The target is the SOUL heme-binding protein of Chlamydomonas, or possibly one domain of it.

Target sequence: MMLPNSNEADPIFPPYTVVSKNADYALRLYDVFPVVEMDYGRREEGYASLGSYFDGSNDAGEKFAYSQPVVMEYHPDGRKVMQMYVGARRGQEAAAASGAKPPPVSSLPAPSEPGVRLNVSGGELVAVAQFDGFITPTSAEAVRRRLAACLARDGLKTADTDGEGGRFRCSQYGAVYQLGPRLNELLLRVKL

Starting design, a helical minibinder of 90 residues: EDEDEEIERLRREVEELDRRFEEGSDDPEALKELFKELLEMIMEFKERVRRADGKSKKRKRKYFELAEKLMETLKEVYAKYQALKLKEKQ

Structure prediction before any mutation:
């Protein structure tokens, strides 16, 4: 079972540029980057199965640097997808932190766990609003509504996929099995 | 159209978008349209990487590289767009 270990190497993060920021939200332009992802019912399933990839559950037995945040993608049909950034082979965390490009998805070994798949994320403009505590349907919807209102105030539009009643994503920072509240972000894709 | 012809056509489209930026327009609306086209093409390449699961790693690599190249142009386009919007506020 994967556990982020705060006493070892610091986690790595998906690459982005902050293109604007105010008191209510930031706009981030994410590079393209590889992830491992899966459909999940309970978060613990995702943590375990995706975490195993980083510990060598792939067809090459390779280990990868732990990353943050964990991203939960919520779809209108009730489907949930968990994603984790694969940004460096284990031991290369400092290079990744210094701006080394993530490995291309084609260079990554195939996951061994059923339901775990490689995918590509990023390549998008994203509005990000932080919130503390637990992610619940009520707390996430409140933040989503507030963020959408702030975007509208500023003359920005969400992408059709992330409109009202559409997909949205939440990021959680901190150890995967950390008890208690964690730093969360609500993410909405933005179009010009 | 076979896959190799498709990859070459897409490579030329990537080069054309980069050339449109390099030829330069100080029109914020033109930059906004270019940004939108770049994002749409990046999204298409991401989908091609996903669908290439049963194809050679070479093709998957090519699509990903094209998406990365587009991201570099996209960042430059956005930076110029934002600089022009700041001028409009002044």
């Amino acid at each position: 079972m994967m556990l982020p270990n705060s006493n070892e190497a610091d986690p790595i993060f998906p690459p982005y540029t902050v293109v604007s920021k105010n008191a209510d939200y930031a706009l981030r332009l994410y590079d393209v980057f590889p992830v491992v992802e899966m459909d999940y019912g309970r978060r613990e399933e995702g943590y375990a199965s995706l975490g195993s990839y980083f510990d060598g559950s792939n067809d090459a037995g390779e280990k990868f640097a732990y990353s943050q945040p964990v991203v939960m993608e919520y779809h209108p049909d009730g489907r949930k997808v968990m994603q984790m950034y694969v940004g460096a082979r284990r031991g290369q965390e400092a290079a990744a932190a210094s701006g080394a490009k993530p490995p291309p998805v084609s260079s990554l070994p195939a996951p061994s766990e059923p339901g775990v798949r490689l995918n590509v994320s990023g390549g998008e403009l994203v509005a990000v609003a932080q919130f503390d505590g637990f992610i619940t349907p009520t707390s996430a919807e409140a933040v989503r509504r507030r963020l959408a209102a702030c975007l509208a105030r500023d003359g920005l539009k969400t992408a059709d996929t992330d409109g009202e009643g559409g997909r949205f994503r939440c990021s959680q920072y901190g150890a995967v099995y950390q008890l208690g509240p964690r730093l969360n972000e609500l993410l909405l894709r933005v179009k010009l | 159209e076979d896959e190799d012809e498709e990859i070459e056509r897409l490579r030329r489209e990537v080069e054309e978008l980069d050339r449109r930026f390099e030829e330069g327009s100080d029109d914020p609306e033109a930059l906004k349209e270019l940004f939108k086209e770049l994002l749409e093409m990046i999204m298409e390449f991401k989908e091609r990487v996903r669908r290439a699961d049963g194809k050679s790693k070479k093709r998957k690599r090519k699509y990903f590289e094209l998406a990365e190249k587009l991201m570099e142009t996209l960042k430059e386009v956005y930076a110029k767009y934002q600089a022009l919007k700041l001028k409009e506020k002044q």

The site lies mostly on the target's strands, where Val19, Leu29, Val32 and Val120 offer nonpolar surface. Nearby are the target's charged Asp31 and Arg189, its Gly122 and Gly123, and its terminal Leu192. The binder meets this surface with helices 2 and 3.

Every structure here, like every gain, loss or tie, is computed rather than measured. All substitutions are in the binder, and each mutant is built from and compared with the baseline, the best design so far.

## Mutant 1: Arg50

Problem: Arg50, on helix 2, only grazes target Asn119. What happens with leucine in place of Arg50?

Solution: Predicted affinity is much lower, and no reliable bound arrangement emerges. So slight an original contact does not explain the loss.

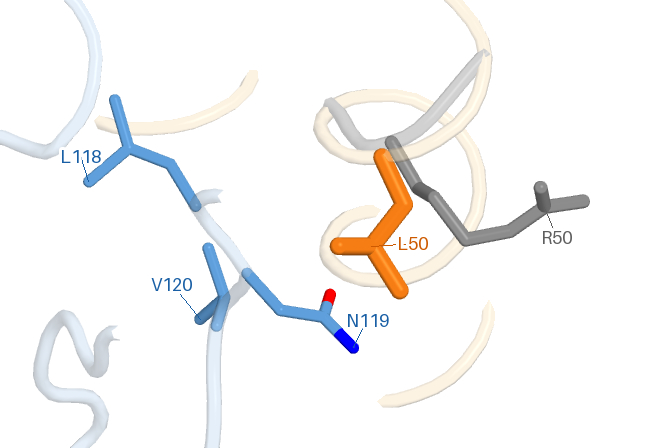
Leucine (orange) in place of Arg50 (gray), overlaid on the baseline pose beside target Leu118, Asn119 and Val120 (blue). In every panel, a dashed line is a polar contact in that particular model; only those that persist from model to model count as bonds in the text.

## Mutant 2: Lys46, Lys60, Tyr78

Problem: Lys46 lies against target Val32, Val120 and Ser121 and hydrogen-bonds to the Gly122 backbone. Binder Lys60 touches target Ser106, and Tyr78 touches target Val19. What comes of arginine in place of Lys46, leucine in place of Lys60 and isoleucine in place of Tyr78?

Solution: The mutant badly underperforms in silico, and its placement is uncertain. With three contact points altered together, none can take the blame alone.

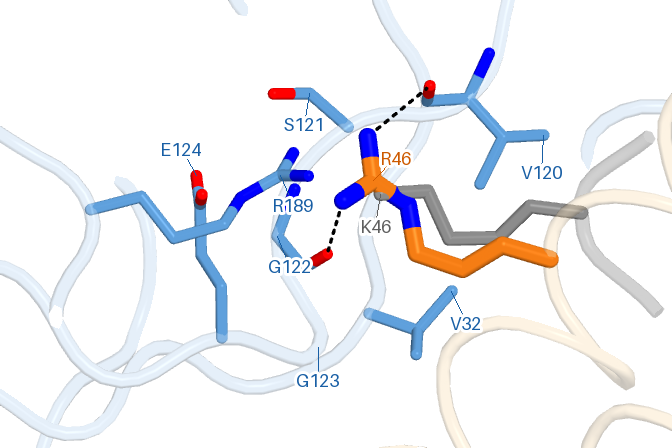
Arginine in place of Lys46, near target Val120, Gly122 and Arg189.

## Mutant 3: Met71

Problem: Met71, on helix 3, nestles among target Leu29, Asp31, Val32 and Gly123. How does arginine in place of Met71 fare?

Solution: It is expected to hurt greatly, leaving no dependable model of the complex. Burying a charge in this largely nonpolar patch probably costs more than target Asp31 can repay.

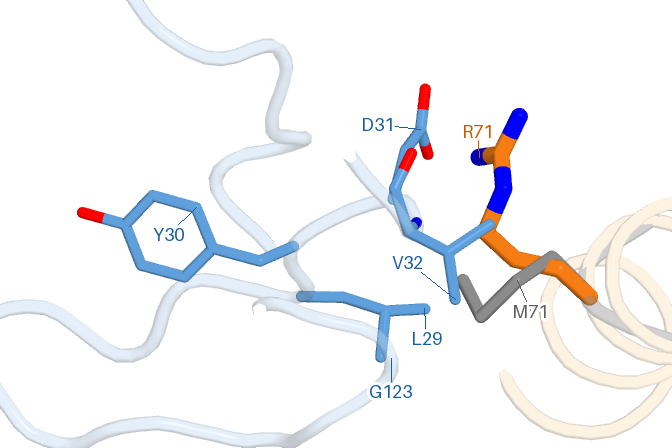
Arginine in place of Met71, overlaid on the baseline pose near target Leu29, Asp31 and Val32.

## Mutant 4: Phe35, Lys60, Phe64

Problem: Phe35 touches target Leu192, Lys60 meets target Ser106, and Phe64 covers target Val32, Pro104 and Val120. What follows from leucine in place of both Phe35 and Phe64, with tryptophan in place of Lys60?

Solution: Predicted binding is sharply reduced, with no clear docking position. Thinner packing at position 64 may contribute, but its effect is not isolated.

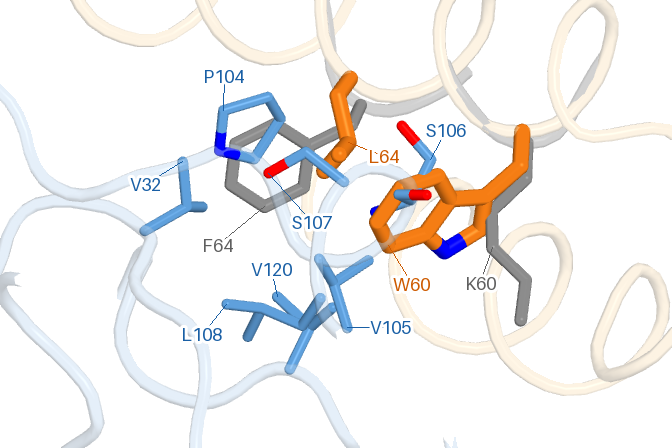
Leucine in place of Phe64 and tryptophan in place of Lys60, overlaid on the baseline pose near target Val32, Pro104 and Ser106.

## Mutant 5: Met71, Tyr78, Gln82

Problem: Met71 occupies the patch around target Leu29 and Val32, while Tyr78 rests on target Val19 and Gln82 brushes it. What about lysine in place of Met71, asparagine in place of Tyr78 and arginine in place of Gln82?

Solution: The predicted effect is strongly negative, and the binder cannot be placed reliably. A charge at position 71 is again a plausible cause, though the other substitutions may matter too.

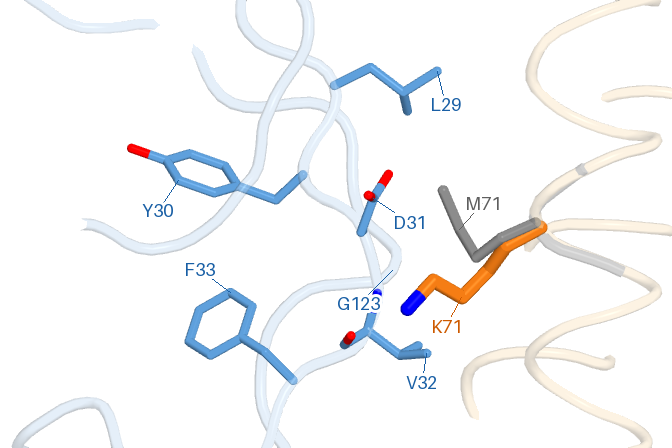
Lysine in place of Met71, overlaid on the baseline pose beside target Leu29, Asp31 and Val32.

## Mutant 6: Leu39, Ile42, Phe64

Problem: Leu39 skims target Gly123 and Glu124, Ile42 sits on target Gly123, and Phe64 covers target Val32, Pro104 and Val120. What results from aspartate in place of Leu39, valine in place of Ile42 and lysine in place of Phe64?

Solution: Predicted affinity is far lower, and the interface is unresolved. An acid near target Glu124, a shorter side chain at 42 and a charge against nonpolar surface could each be costly.

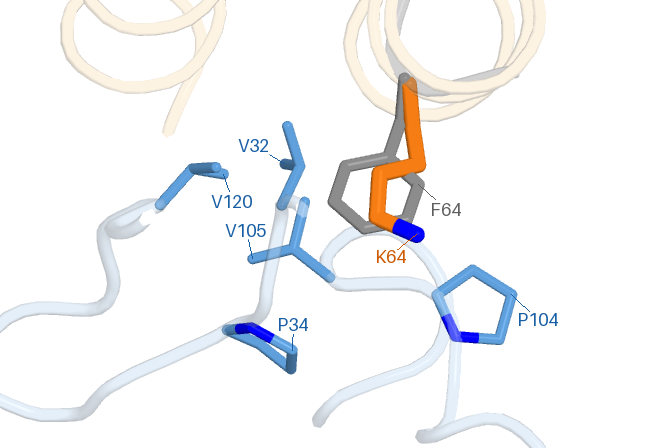
Lysine in place of Phe64, near target Val32, Pro104 and Val120.

## Mutant 7: Arg48, Lys60, Lys75

Problem: Arg48 has no lasting target contact, Lys60 touches target Ser106, and Lys75 forms a salt bridge with target Asp31. What happens with histidine in place of Arg48, glutamine in place of Lys60 and phenylalanine in place of Lys75?

Solution: Predicted binding is essentially unchanged, so the starting design remains the baseline. Gln60 meets target Val105, Phe75 lies on target Leu29 and Asp31, and binder Lys57 gains a hydrogen bond to the backbone of target Leu108. These contacts may offset the lost salt bridge.

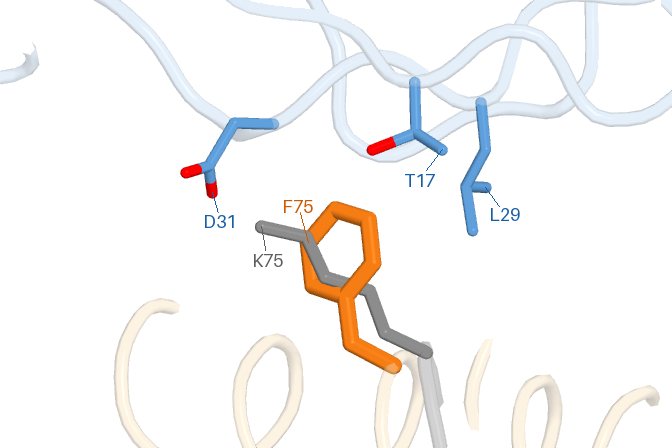
Phenylalanine in place of Lys75, beside target Leu29 and Asp31.

## Mutant 8: Phe35

Problem: Phe35, on helix 2, leans on target Leu192. What does leucine in place of Phe35 do alone?

Solution: Predicted affinity is much higher, and this mutant becomes the baseline. Leu35 keeps the contact, binder Leu39 joins it on target Leu192, and Tyr78 reaches target Leu125. The smaller side chain may let the helices settle more snugly. Mutant 4's loss therefore probably involves its other substitutions.

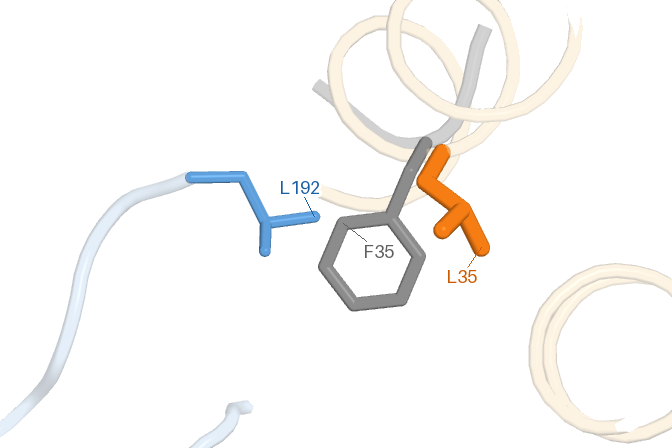
Leucine in place of Phe35, beside target Leu192.

## Mutant 9: Lys46

Problem: Lys46 touches target Val32, Val120, Ser121 and Gly122 and hydrogen-bonds to that glycine's backbone, but sits near the like charge of target Arg189. How does isoleucine in place of Lys46 fare?

Solution: It underperforms by a wide margin in silico. Ile46 retains the two target valines but cannot make the hydrogen bond, and binder Lys32 and Leu35 leave target Leu192. These losses apparently outweigh any relief of repulsion and a new salt bridge from Arg50 to target Glu37.

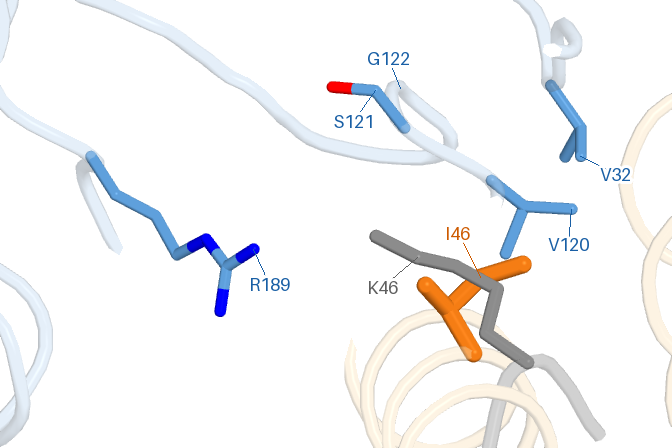
Isoleucine in place of Lys46, near target Val32, Val120 and Gly122.

## Mutant 10: Lys75

Problem: Lys75, on helix 3, pairs with target Asp31. What follows from isoleucine in place of Lys75?

Solution: Predicted binding is greatly reduced, with no trustworthy docked structure. Isoleucine gives up the salt bridge and perhaps lacks the reach to compensate, as phenylalanine may in mutant 7.

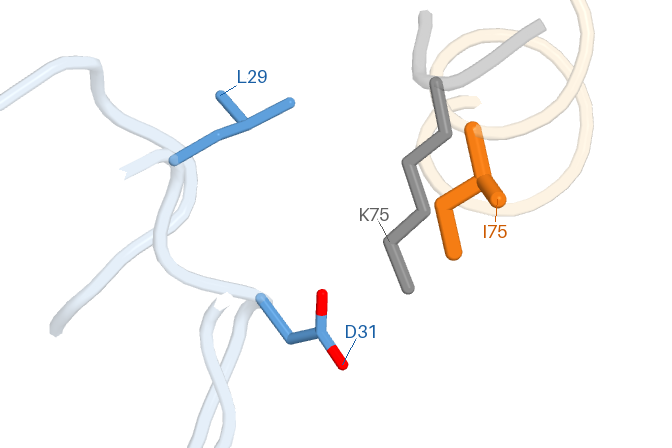
Isoleucine in place of Lys75, near target Leu29 and Asp31.

## Mutant 11: Tyr78

Problem: Tyr78 contacts target Val19 and Leu125. What is the effect of phenylalanine in place of Tyr78?

Solution: The predicted effect is about neutral, and the baseline keeps tyrosine. Phe78 holds both contacts and adds target Leu29, suggesting that the ring matters more than the hydroxyl.

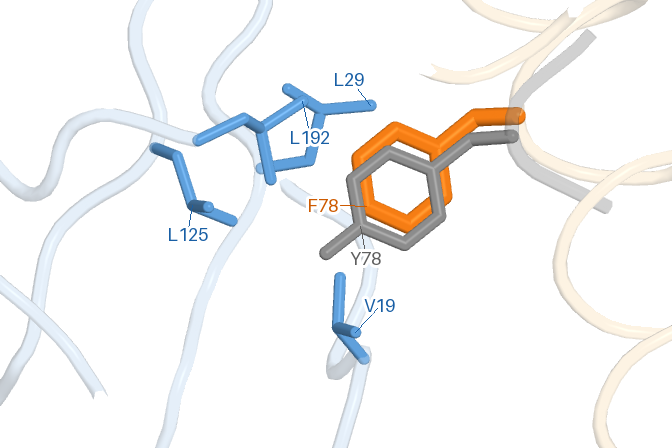
Phenylalanine in place of Tyr78, among target Val19, Leu29 and Leu125.

## Mutant 12: Ile42, Phe64, Leu74

Problem: Ile42 meets target Gly123, Phe64 spans target Val32, Pro104, Val105 and Val120, and Leu74 touches target Leu29. What about glutamate in place of Ile42, methionine in place of Phe64 and alanine in place of Leu74?

Solution: The combination is expected to hurt severely, and no convincing complex is modelled. Adding a charge while trimming nonpolar surface likely disrupts packing, though each substitution's share is unknown.

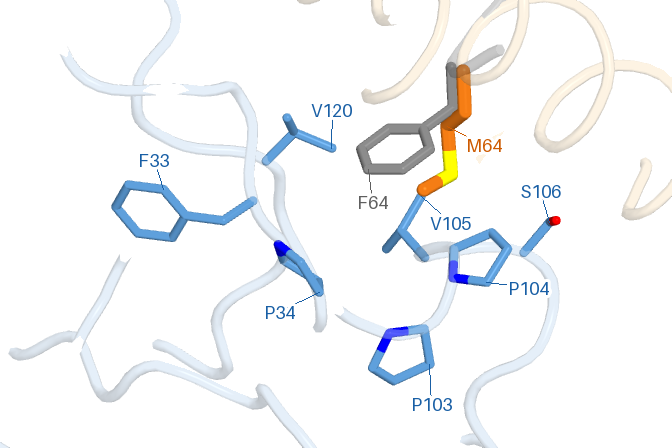
Methionine in place of Phe64, overlaid on the baseline pose near target Pro104, Val105 and Val120.

## Mutant 13: Leu35

Problem: Leu35 rests against target Leu192. What happens with valine in place of Leu35?

Solution: Predicted affinity is about the same, so leucine stays. Val35 still touches target Leu192, although binder Leu39 no longer does. Either aliphatic side chain seems to fit better than the original ring.

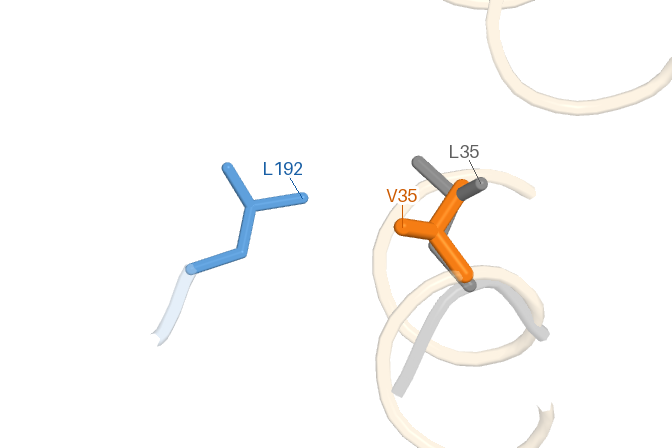
Valine in place of Leu35, beside target Leu192.

## Mutant 14: Lys36

Problem: In the baseline, Lys36 also lies against target Leu192. How does phenylalanine in place of Lys36 fare?

Solution: The predicted effect is large and negative. Phe36 only brushes target Leu192 and Tyr78 loses target Leu125, though Glu72 gains a salt bridge to target Lys101. A rigid ring may follow the target's chain end less well than flexible lysine.

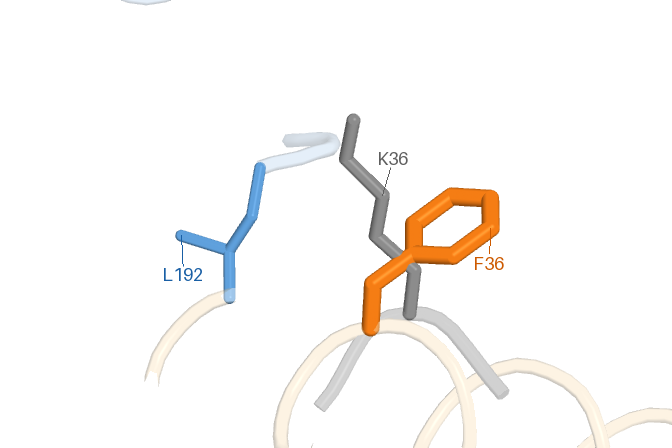
Phenylalanine in place of Lys36, near target Leu192.

## Mutant 15: Arg61, Phe64, Val77

Problem: On helix 3, Arg61 grazes target Ser106, Phe64 covers target Val32, Pro104, Val105 and Val120, and Val77 makes no consistent target contact. What comes of tyrosine in place of Arg61, tryptophan in place of Phe64 and alanine in place of Val77?

Solution: This mutant outperforms the baseline in silico, and all three substitutions carry forward. Tyr61 lies on target Val105 and Ser106, while Trp64 spans target Pro34, Val105, Asn119 and Val120. Binder Lys60 trades target Val105 and Ser106 for a hydrogen bond to the backbone of target Leu118. Broader aromatic coverage plausibly helps, but no single substitution can be credited.

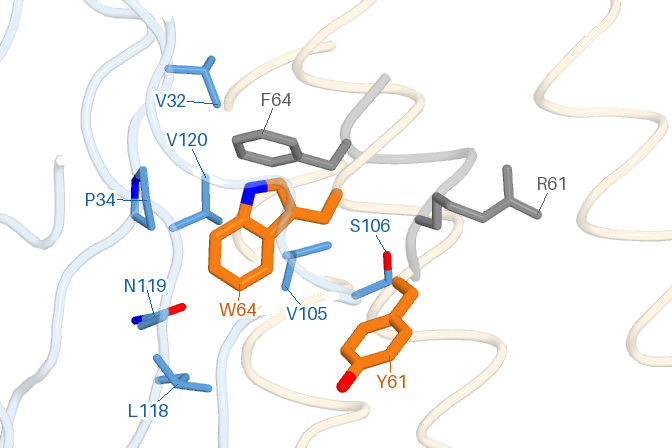
Tryptophan in place of Phe64 and tyrosine in place of Arg61, near target Pro34, Val105, Ser106 and Val120.

## Mutant 16: Lys46

Problem: Lys46 now runs along target Val120, Ser121 and Gly122, still hydrogen-bonded to the glycine's backbone. What does asparagine in place of Lys46 do?

Solution: Predicted binding is much reduced. Asn46 keeps the hydrogen bond but packs only against target Val120, and binder Lys60 loses its bond to target Leu118. The Gly122 bond alone seems insufficient, and lysine's long stem probably matters too.

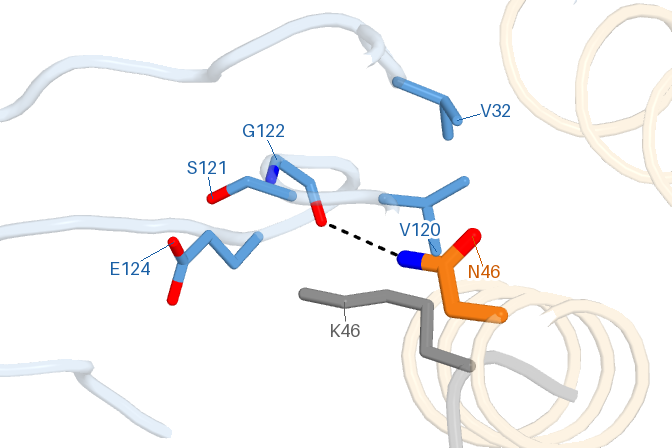
Asparagine in place of Lys46, beside target Val120, Ser121 and Gly122.

## What the target wants

The best design is mutant 15, with far higher predicted affinity than the start. It carries leucine in place of Phe35, tyrosine in place of Arg61, tryptophan in place of Phe64 and alanine in place of Val77.

Final sequence: EDEDEEIERLRREVEELDRRFEEGSDDPEALKELLKELLEMIMEFKERVRRADGKSKKRKYKYWELAEKLMETLKEAYAKYQALKLKEKQ

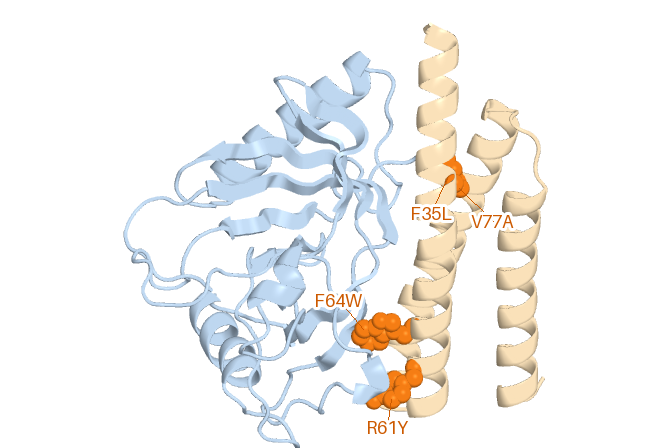
The final complex, with the target pale blue, the binder pale orange and side chains that differ from the start as orange spheres.

On binder helix 2, the predictions favor leucine or valine at 35 and lysine at 36, both against target Leu192. They also favor lysine at 46, which combines packing with a hydrogen bond to target Gly122.

On helix 3, they favor Tyr61 and Trp64 around target Val105, although these are tested only together and with Ala77. They support methionine at 71 against target Leu29 and Val32, lysine at 75 opposite target Asp31, and an aromatic ring at 78 over target Val19 and Leu125. Phenylalanine at 75 is tolerated in one combination.

The predictions argue against phenylalanine at 35 or 36, shorter side chains at 46, leucine at 50, positive charge at 71 and isoleucine at 75. Nonaromatic residues at 64 also look unfavorable, though that evidence comes only from combined substitutions.